# Mutations in a nanobody against FliT

The target is the flagellar protein FliT from Burkholderiales.

Target sequence: MNANEVLAMYENLAGLTRQMSEAAKAGDWNEFANLNVEAKVEARSAAAGMPALEGAQRLRKIDLLKQLMANDRAIRDVTEPFDGQLDRALQAH

Starting nanobody, numbered sequentially rather than by an antibody scheme: QVQLVESGGGLVQAGGSLRLSCAASGSISDFYAMGWYRQAPGKQRELVAAILRGGSTVYADSVKGRFTLSRDNAKNTVYLQMNSLKPEDTAVYYCNVMDINGYWGQGTQVTVSS

The predicted pose of the binder on its target:
């Protein structure tokens, strides 16, 4: 990948993970799952390795990574609420 | 790296049951949910069932009351019990870990004959 392709990937991932957080908050798990597949496809390019970024491009990458982390946290707030842990221990399947 | 291993598919008569399982071969430390998709030929992939990290389950309307998803927390394994199977349940069933990492099963064929 080149530097522009790396940034495009992170921009796409930031957008996809934001949409995932919105779908999770809305309880739209089919849309969440579809968006997650798209995010995994987008992220596969990174498996081949990525160039180091410098200057403004490195700063933009850092900002996009912060957005990804915020979106990830928002999703986890919906998917890991403590209130379900006791119920699991008491419920039979 | 982590790999997902699916099993339990096969051929079954309408009204019958199958149990699918999906086991992670390594440690999965950060995920949102685990579950099953299915895709029939010529159709869009659809979510069948998922269990959220916190333990809540979700099901497609078409399978509610017939399919039950459960998780073995100690093994990072999910099971899909499929009862009262119908021909329209015929598809390739894929196990998936919903996260930003690229975990994806190879799929297991389920065929329901009339």
């Amino acid at each position: 990948m080149n530097a522009n392709e790396v940034l495009a990937m992170y921009e796409n991932l930031a957008g996809l993970t934001r949409q995932m957080s919105e779908a999770a908050k809305a309880g739209d798990w089919n849309e969440f799952a579809n968006l997650n597949v798209e995010a995994k496809v987008e992220a596969r390019s990174a498996a081949a390795g990525m160039p180091a970024l410098e200057g403004a491009q490195r700063l933009r990458k850092i900002d996009l990574l912060k957005q990804l982390m915020a979106n990830d946290r928002a999703i986890r707030d919906v998917t890991e609420p403590f209130d379900g842990q006791l119920d699991r221990a008491l419920q039979a399947h | 790296q982590v790999q997902l291993v699916e099993s339990g598919g096969g051929l079954v008569q309408a009204g019958g049951s199958l149990r699918l399982s999906c086991a992670a071969s390594g440690s999965i430390s950060d995920f949102y949910a685990m579950g099953w998709y299915r895709q029939a030929p010529g159709k869009q992939r659809e979510l069948v069932a998922a269990i959220l990290r916190g333990g809540s389950t979700v099901y497609a309307d078409s399978v509610k009351g017939r399919f039950t998803l459960s998780r073995d927390n100690a093994k990072n394994t999910v099971y899909l019990q499929m009862n009262s199977l119908k021909p329209e349940d015929t598809a390739v069933y894929y196990c998936n870990v919903m996260d930003i990492n690229g975990y994806w099963g190879q799929g297991t064929q389920v065929t329901v004959s009339s």

All structures and binding effects here are computed, not measured, and may be mistaken.

## R53L/G55S/D99E

R53L/G55S/D99E ranks far worse than the starting nanobody, which serves as the template. In the template, Arg53 in CDR2 forms a salt bridge with FliT Glu80, the backbone of Asp99 in CDR3 hydrogen-bonds to FliT Asn36, and Gly55 has no consistent partner. Leucine cannot keep the salt bridge, a plausible cost, but the mutant has no reliable pose and the three effects cannot be separated.

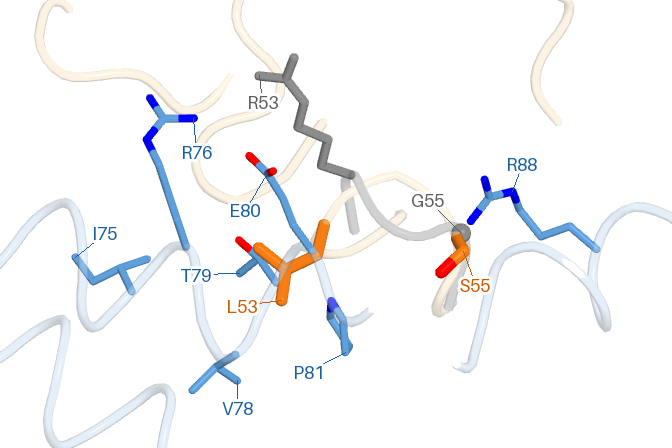
R53L and G55S overlaid on the template's pose near FliT Arg76, Thr79 and Glu80, with old side chains gray, new ones orange and target residues blue. Each close-up shows one of several predicted models, with close polar atoms joined by dashes; the text goes by what most predictions agree on, which may be fewer bonds.

## G54D

With G54D, predicted affinity decreases sharply. The nanobody's Gly54 lies close enough to FliT Thr79 for their backbones to hydrogen-bond. The mutant's placement is uncertain, but an aspartate may crowd this close approach of CDR2 or be repelled by FliT Glu80.

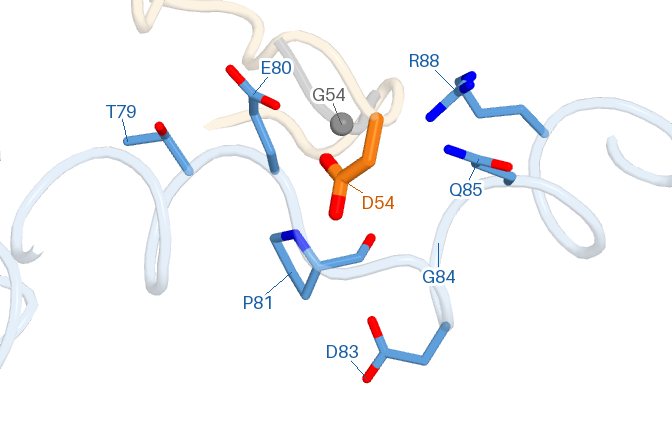
G54D overlaid on the template's pose beside FliT Thr79, Glu80 and Pro81.

## F31W/Y32F/L52F

The modelled interaction gets much weaker with F31W/Y32F/L52F. In the template's CDR1, Phe31 only grazes FliT Arg76, whereas Tyr32 nestles among FliT Met20, Phe32, Asp72, Ile75 and Arg76 and hydrogen-bonds to Asp72. The nanobody's Leu52 rests against FliT Trp29. Losing the tyrosine hydroxyl probably costs the hydrogen bond, although there is no dependable model of the mutant to confirm it.

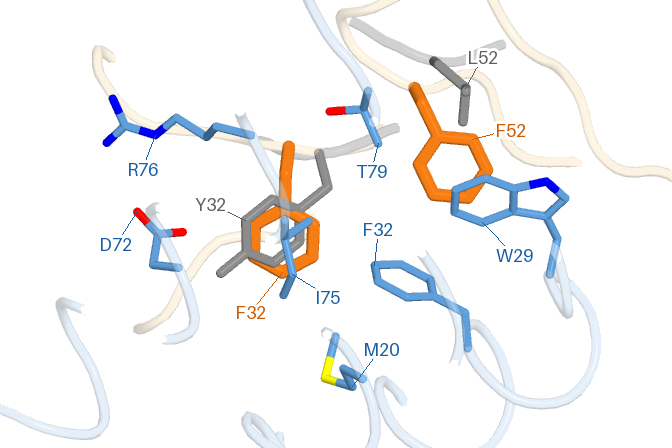
Y32F and L52F with FliT Met20, Trp29, Phe32 and Asp72.

## R53I

R53I alone is predicted to be highly damaging. The template's arginine both lies against FliT Glu80 and pairs with its charge, and isoleucine offers only a short, branched hydrocarbon. No clear binding pose emerges, which suggests that the pairing outweighs any repulsion between the arginine and nearby FliT Arg76.

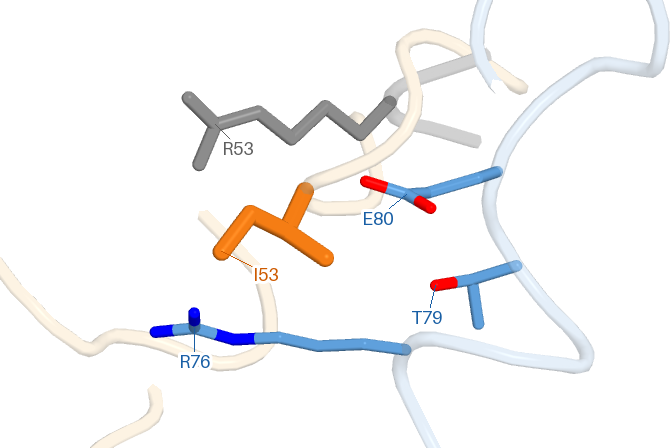
R53I beside FliT Arg76, Thr79 and Glu80.

## L52W/V97E

Predicted affinity is much lower for L52W/V97E, and the complex cannot be modelled with confidence. Tryptophan may be too bulky for the place where Leu52 meets FliT Trp29. The nanobody's Val97 bonds to FliT Lys40 through its backbone, so a glutamate there would not necessarily point toward the lysine's charge. Either mutation could be responsible.

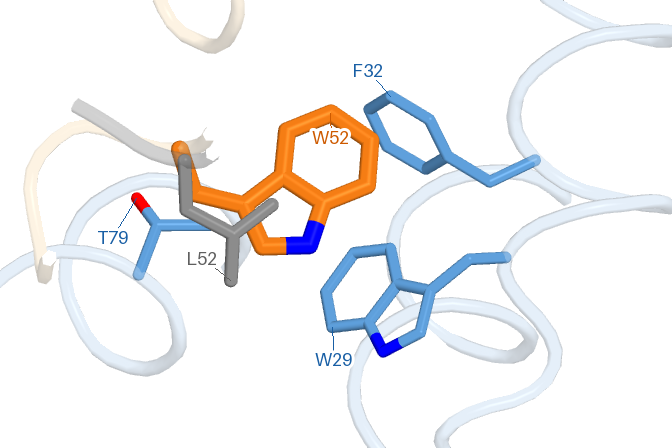
L52W with FliT Trp29, Phe32 and Thr79.

## F31L/G55N/Y59P

The F31L/G55N/Y59P mutant ranks worse than the template. The old contacts do not explain this, since Phe31 only brushes FliT Arg76 and neither Gly55 nor Tyr59 holds a lasting contact. The new pose is uncertain. Proline might distort the strand leaving CDR2, as it restricts the backbone and lacks an amide hydrogen.

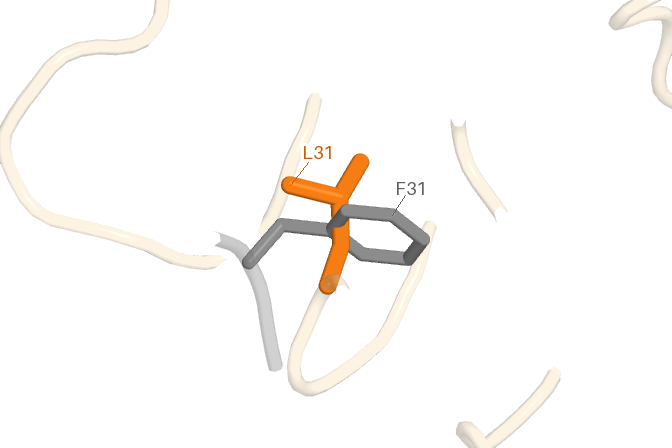
F31L, with no FliT residue near enough to be drawn.

## Y32K

Y32K makes the modelled interaction far weaker. Lysine could in principle pair with FliT Asp72, but no convincing pose results. A flexible, charged chain is probably a poor substitute for a ring that covers the nonpolar side chains of FliT Met20, Phe32 and Ile75.

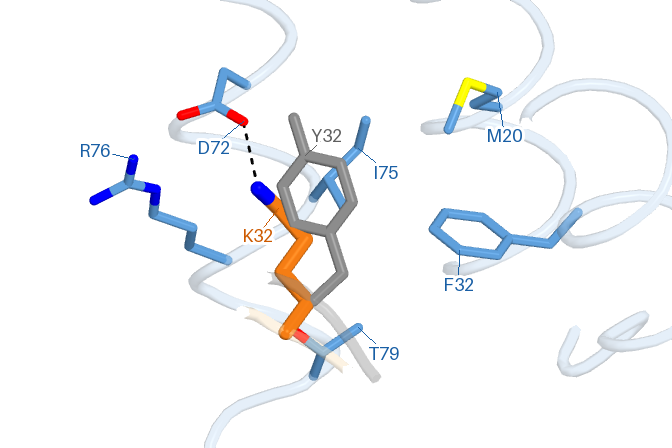
Y32K among FliT Met20, Phe32, Asp72 and Ile75.

## L52F

On its own, L52F lowers predicted affinity and leaves the pose in doubt. Leucine seems to fit against FliT Trp29 better than a larger, rigid ring does. The loss is smaller than with F31W/Y32F/L52F, implying that the CDR1 mutations there add harm of their own.

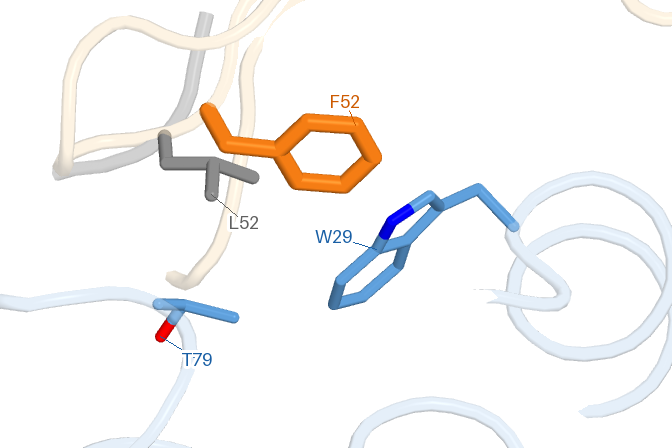
L52F with FliT Trp29 and Thr79.

## Y32V

Y32V ranks far worse than the template. Valine is nonpolar, but it cannot replace the tyrosine's hydrogen bond to FliT Asp72 and is probably too short to reach across FliT Met20, Phe32 and Ile75. With no trustworthy pose for the mutant, this remains an inference.

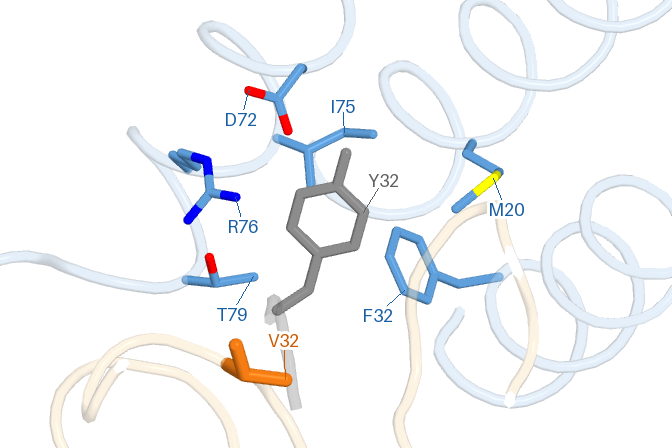
Y32V overlaid on the template's pose among FliT Met20, Phe32, Asp72 and Ile75.

## G55Y/N96T/D99K

Predicted affinity decreases steeply for G55Y/N96T/D99K, whose binding geometry is unresolved. Threonine may lose the hydrogen bond from Asn96 to FliT Lys40, and the new Lys99 brings a like charge toward that same lysine. Tyrosine at 55 also adds bulk to the CDR2 turn. Any of these could contribute.

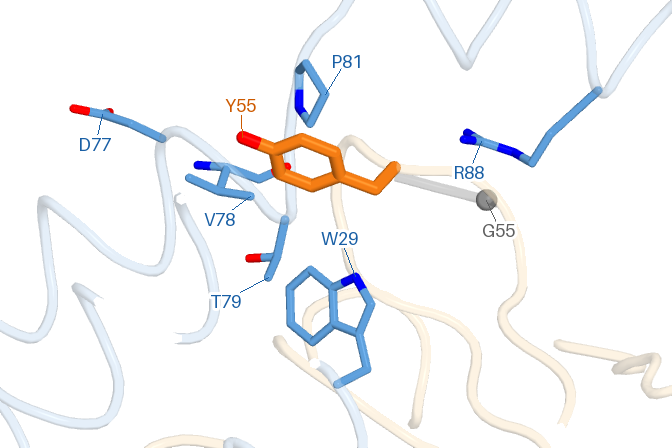
G55Y overlaid on the template's pose near FliT Trp29, Val78 and Thr79.

## I100F

I100F is predicted to be advantageous and becomes the template. Ile100 in CDR3 makes only glancing contact with FliT Asn36 and Leu68, while phenylalanine settles against FliT Thr17. The framework's Trp104 also gains contact with FliT Lys40. The larger ring appears to reach helix surface that isoleucine leaves uncovered.

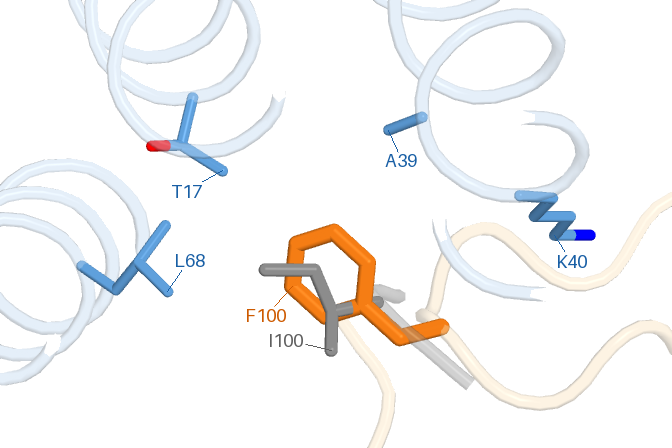
I100F with FliT Thr17, Lys40 and Leu68.

## F31K/Y32V

Against the new template, F31K/Y32V has far lower predicted affinity and no well-defined pose. It again removes the ring and hydroxyl of Tyr32, and it places a lysine near the positive FliT Arg76. Given its earlier effect alone, Y32V may be enough to explain the loss.

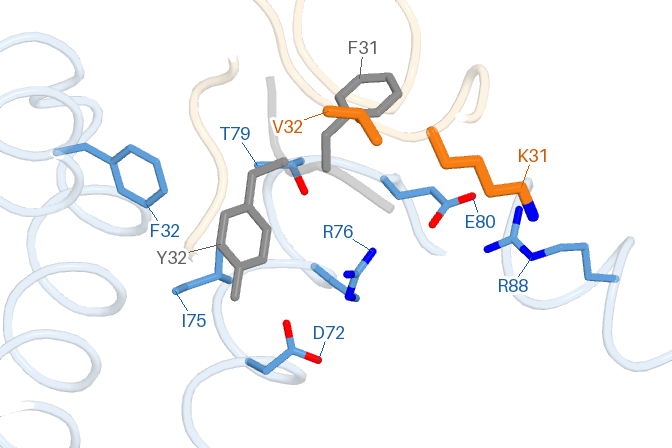
F31K and Y32V overlaid on the template's pose near FliT Phe32, Asp72 and Arg76.

## F31L/F100M/Y103S

The modelled interaction gets weaker with F31L/F100M/Y103S. Leu31 loses the faint contact with FliT Arg76, Met100 still lies against FliT Thr17, and Ser103 gains a backbone hydrogen bond to FliT Lys40. The nanobody's Asp30 and Tyr37 gain contacts too, so the contacts alone do not account for the decline. Giving up three aromatic rings may cost packing or loop support.

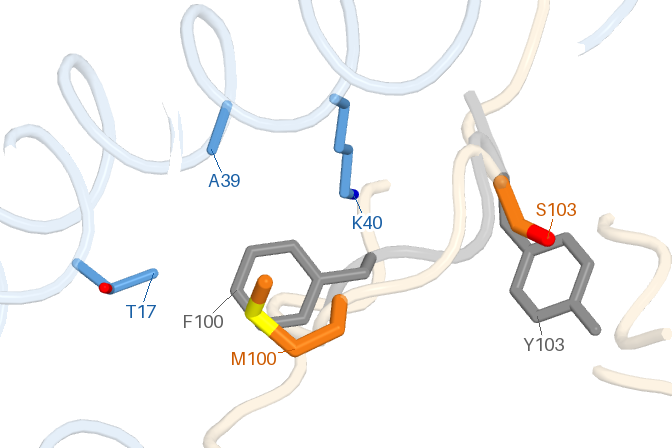
F100M and Y103S with FliT Thr17, Ala39 and Lys40.

## Y32W/D99A

Y32W/D99A ranks far better, and both mutations join I100F in the template. Trp32 keeps the hydrogen bond to FliT Asp72 and the packing against FliT Met20, Phe32, Ile75 and Arg76. It adds both packing and a backbone hydrogen bond with FliT Thr79. An indole plausibly suits this site because it offers a broader nonpolar face while retaining a hydrogen-bond donor.

Ala99 keeps the backbone bond to FliT Asn36 but gives up the salt bridge that Asp99 makes with FliT Lys40 in the I100F template. Other nanobody contacts shift: Met98 trades FliT Ala33 for Trp29, and Gly102 replaces Val97 as a backbone partner of FliT Lys40. Neither mutation is tested alone, so the gain belongs to the pair.

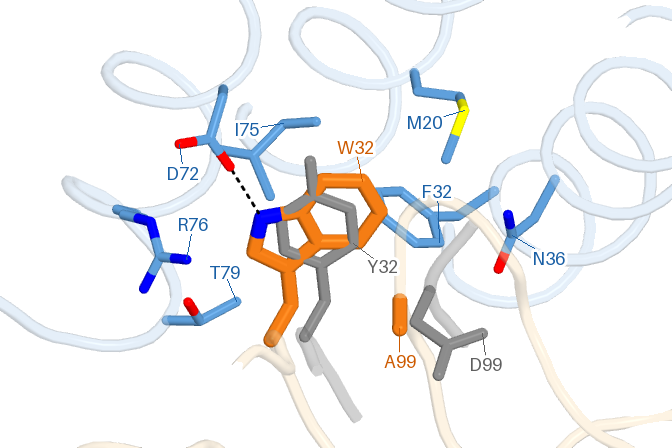
Y32W and D99A with FliT Met20, Phe32, Asn36, Asp72 and Thr79.

## R53Q

R53Q is predicted to be damaging, so arginine stays. Glutamine still leans on FliT Glu80 but loses the salt bridge, along with a backbone hydrogen bond to FliT Thr79. The nanobody's Trp32 also loses its packing against that threonine. As with R53I, relief from nearby positive charge, here FliT Arg76 and Arg88, does not seem to repay the lost pairing.

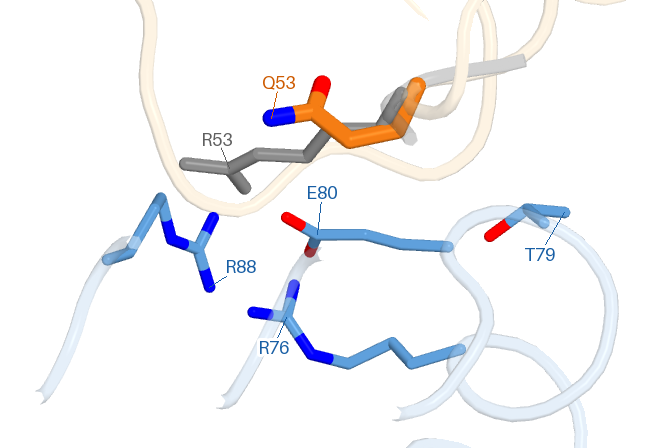
R53Q with FliT Arg76, Thr79, Glu80 and Arg88.

## M34V/V58F/F100W

Predicted affinity increases with M34V/V58F/F100W, which becomes the template. Trp100 keeps the contact with FliT Thr17 and extends to FliT Leu68 and Asp72. Phe58 sits against FliT Trp29 as valine does, and position 34 has no stable target contact before or after. The nanobody's Asn96 and Val97 regain hydrogen bonds to FliT Lys40, while its framework loses those to FliT Trp29, Asn30 and Asn34. The wider reach of Trp100 is a possible explanation, but its share is not isolated.

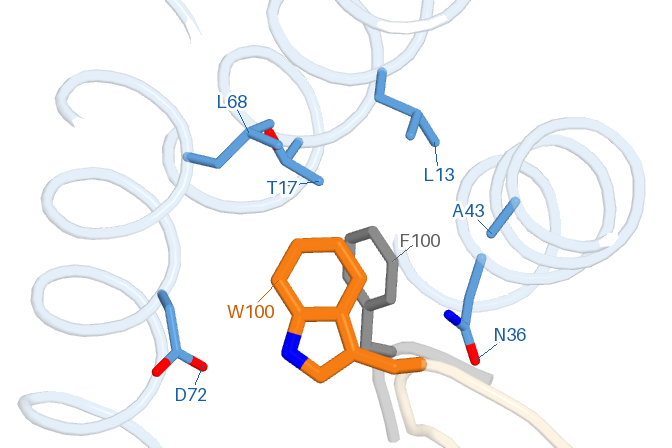
F100W with FliT Thr17, Asn36, Leu68 and Asp72.

## F58W/G102M

F58W/G102M is predicted to be tolerated, ranking about level with the template, and is not carried forward. Trp58 meets the same FliT Trp29 as Phe58. Met102 lies against FliT Asn36 and Val37 in place of the glycine's backbone bond to FliT Arg44. The nanobody also loses the bonds from Asn96 and Val97 to FliT Lys40 and the contact of Tyr37 with FliT Ala33, so gains and losses may cancel.

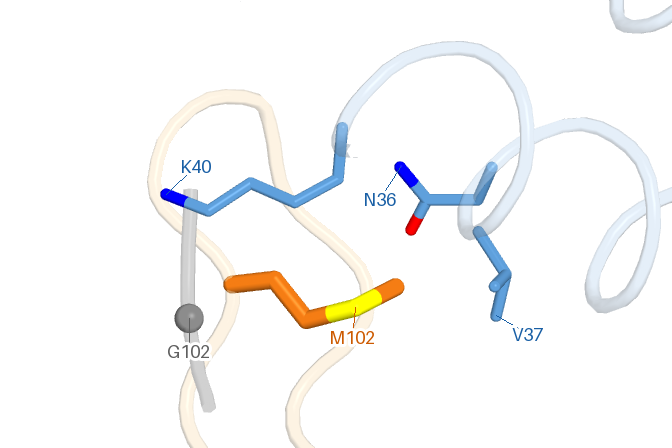
G102M with FliT Asn36, Val37 and Lys40.

## Y32W/M34V/V58F/D99A/I100W

The best design overall carries Y32W/M34V/V58F/D99A/I100W. It ranks far better than the starting nanobody, and its interface is modelled with confidence.

Final sequence: QVQLVESGGGLVQAGGSLRLSCAASGSISDFWAVGWYRQAPGKQRELVAAILRGGSTFYADSVKGRFTLSRDNAKNTVYLQMNSLKPEDTAVYYCNVMAWNGYWGQGTQVTVSS

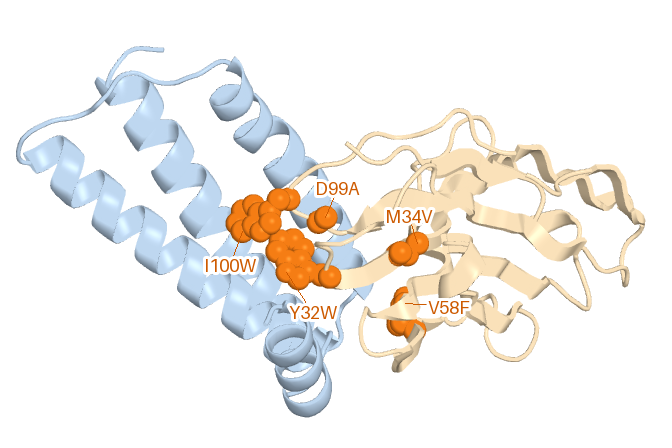
The whole final complex, with FliT pale blue, the nanobody pale orange and the side chains that differ from the start as orange spheres.

The predictions favor large aromatic side chains at nanobody positions 32 and 100, set against FliT's helices. Position 32 does best with a ring that covers FliT Met20, Phe32 and Ile75 while donating a hydrogen bond to Asp72. At position 100, phenylalanine improves on isoleucine, and the best design's tryptophan spans FliT Thr17, Leu68 and Asp72.

In CDR2, they favor Leu52 against FliT Trp29, Arg53 paired with FliT Glu80, and Gly54 beside the backbone of FliT Thr79. Position 58 also faces FliT Trp29 but accepts valine, phenylalanine or tryptophan. CDR3 holds FliT Asn36, Lys40 and Arg44 through Asn96 and backbone hydrogen bonds, which may be why alanine suffices at 99, while Met98 packs against FliT Phe32 and Ala33.

The single mutants argue against a small or charged residue at 32, an aromatic ring at 52, loss of the positive charge at 53, and aspartate at 54. Proline at 59, glutamate at 97 and lysine at 99 appear only within poorly ranked combinations, so the case against each is less certain.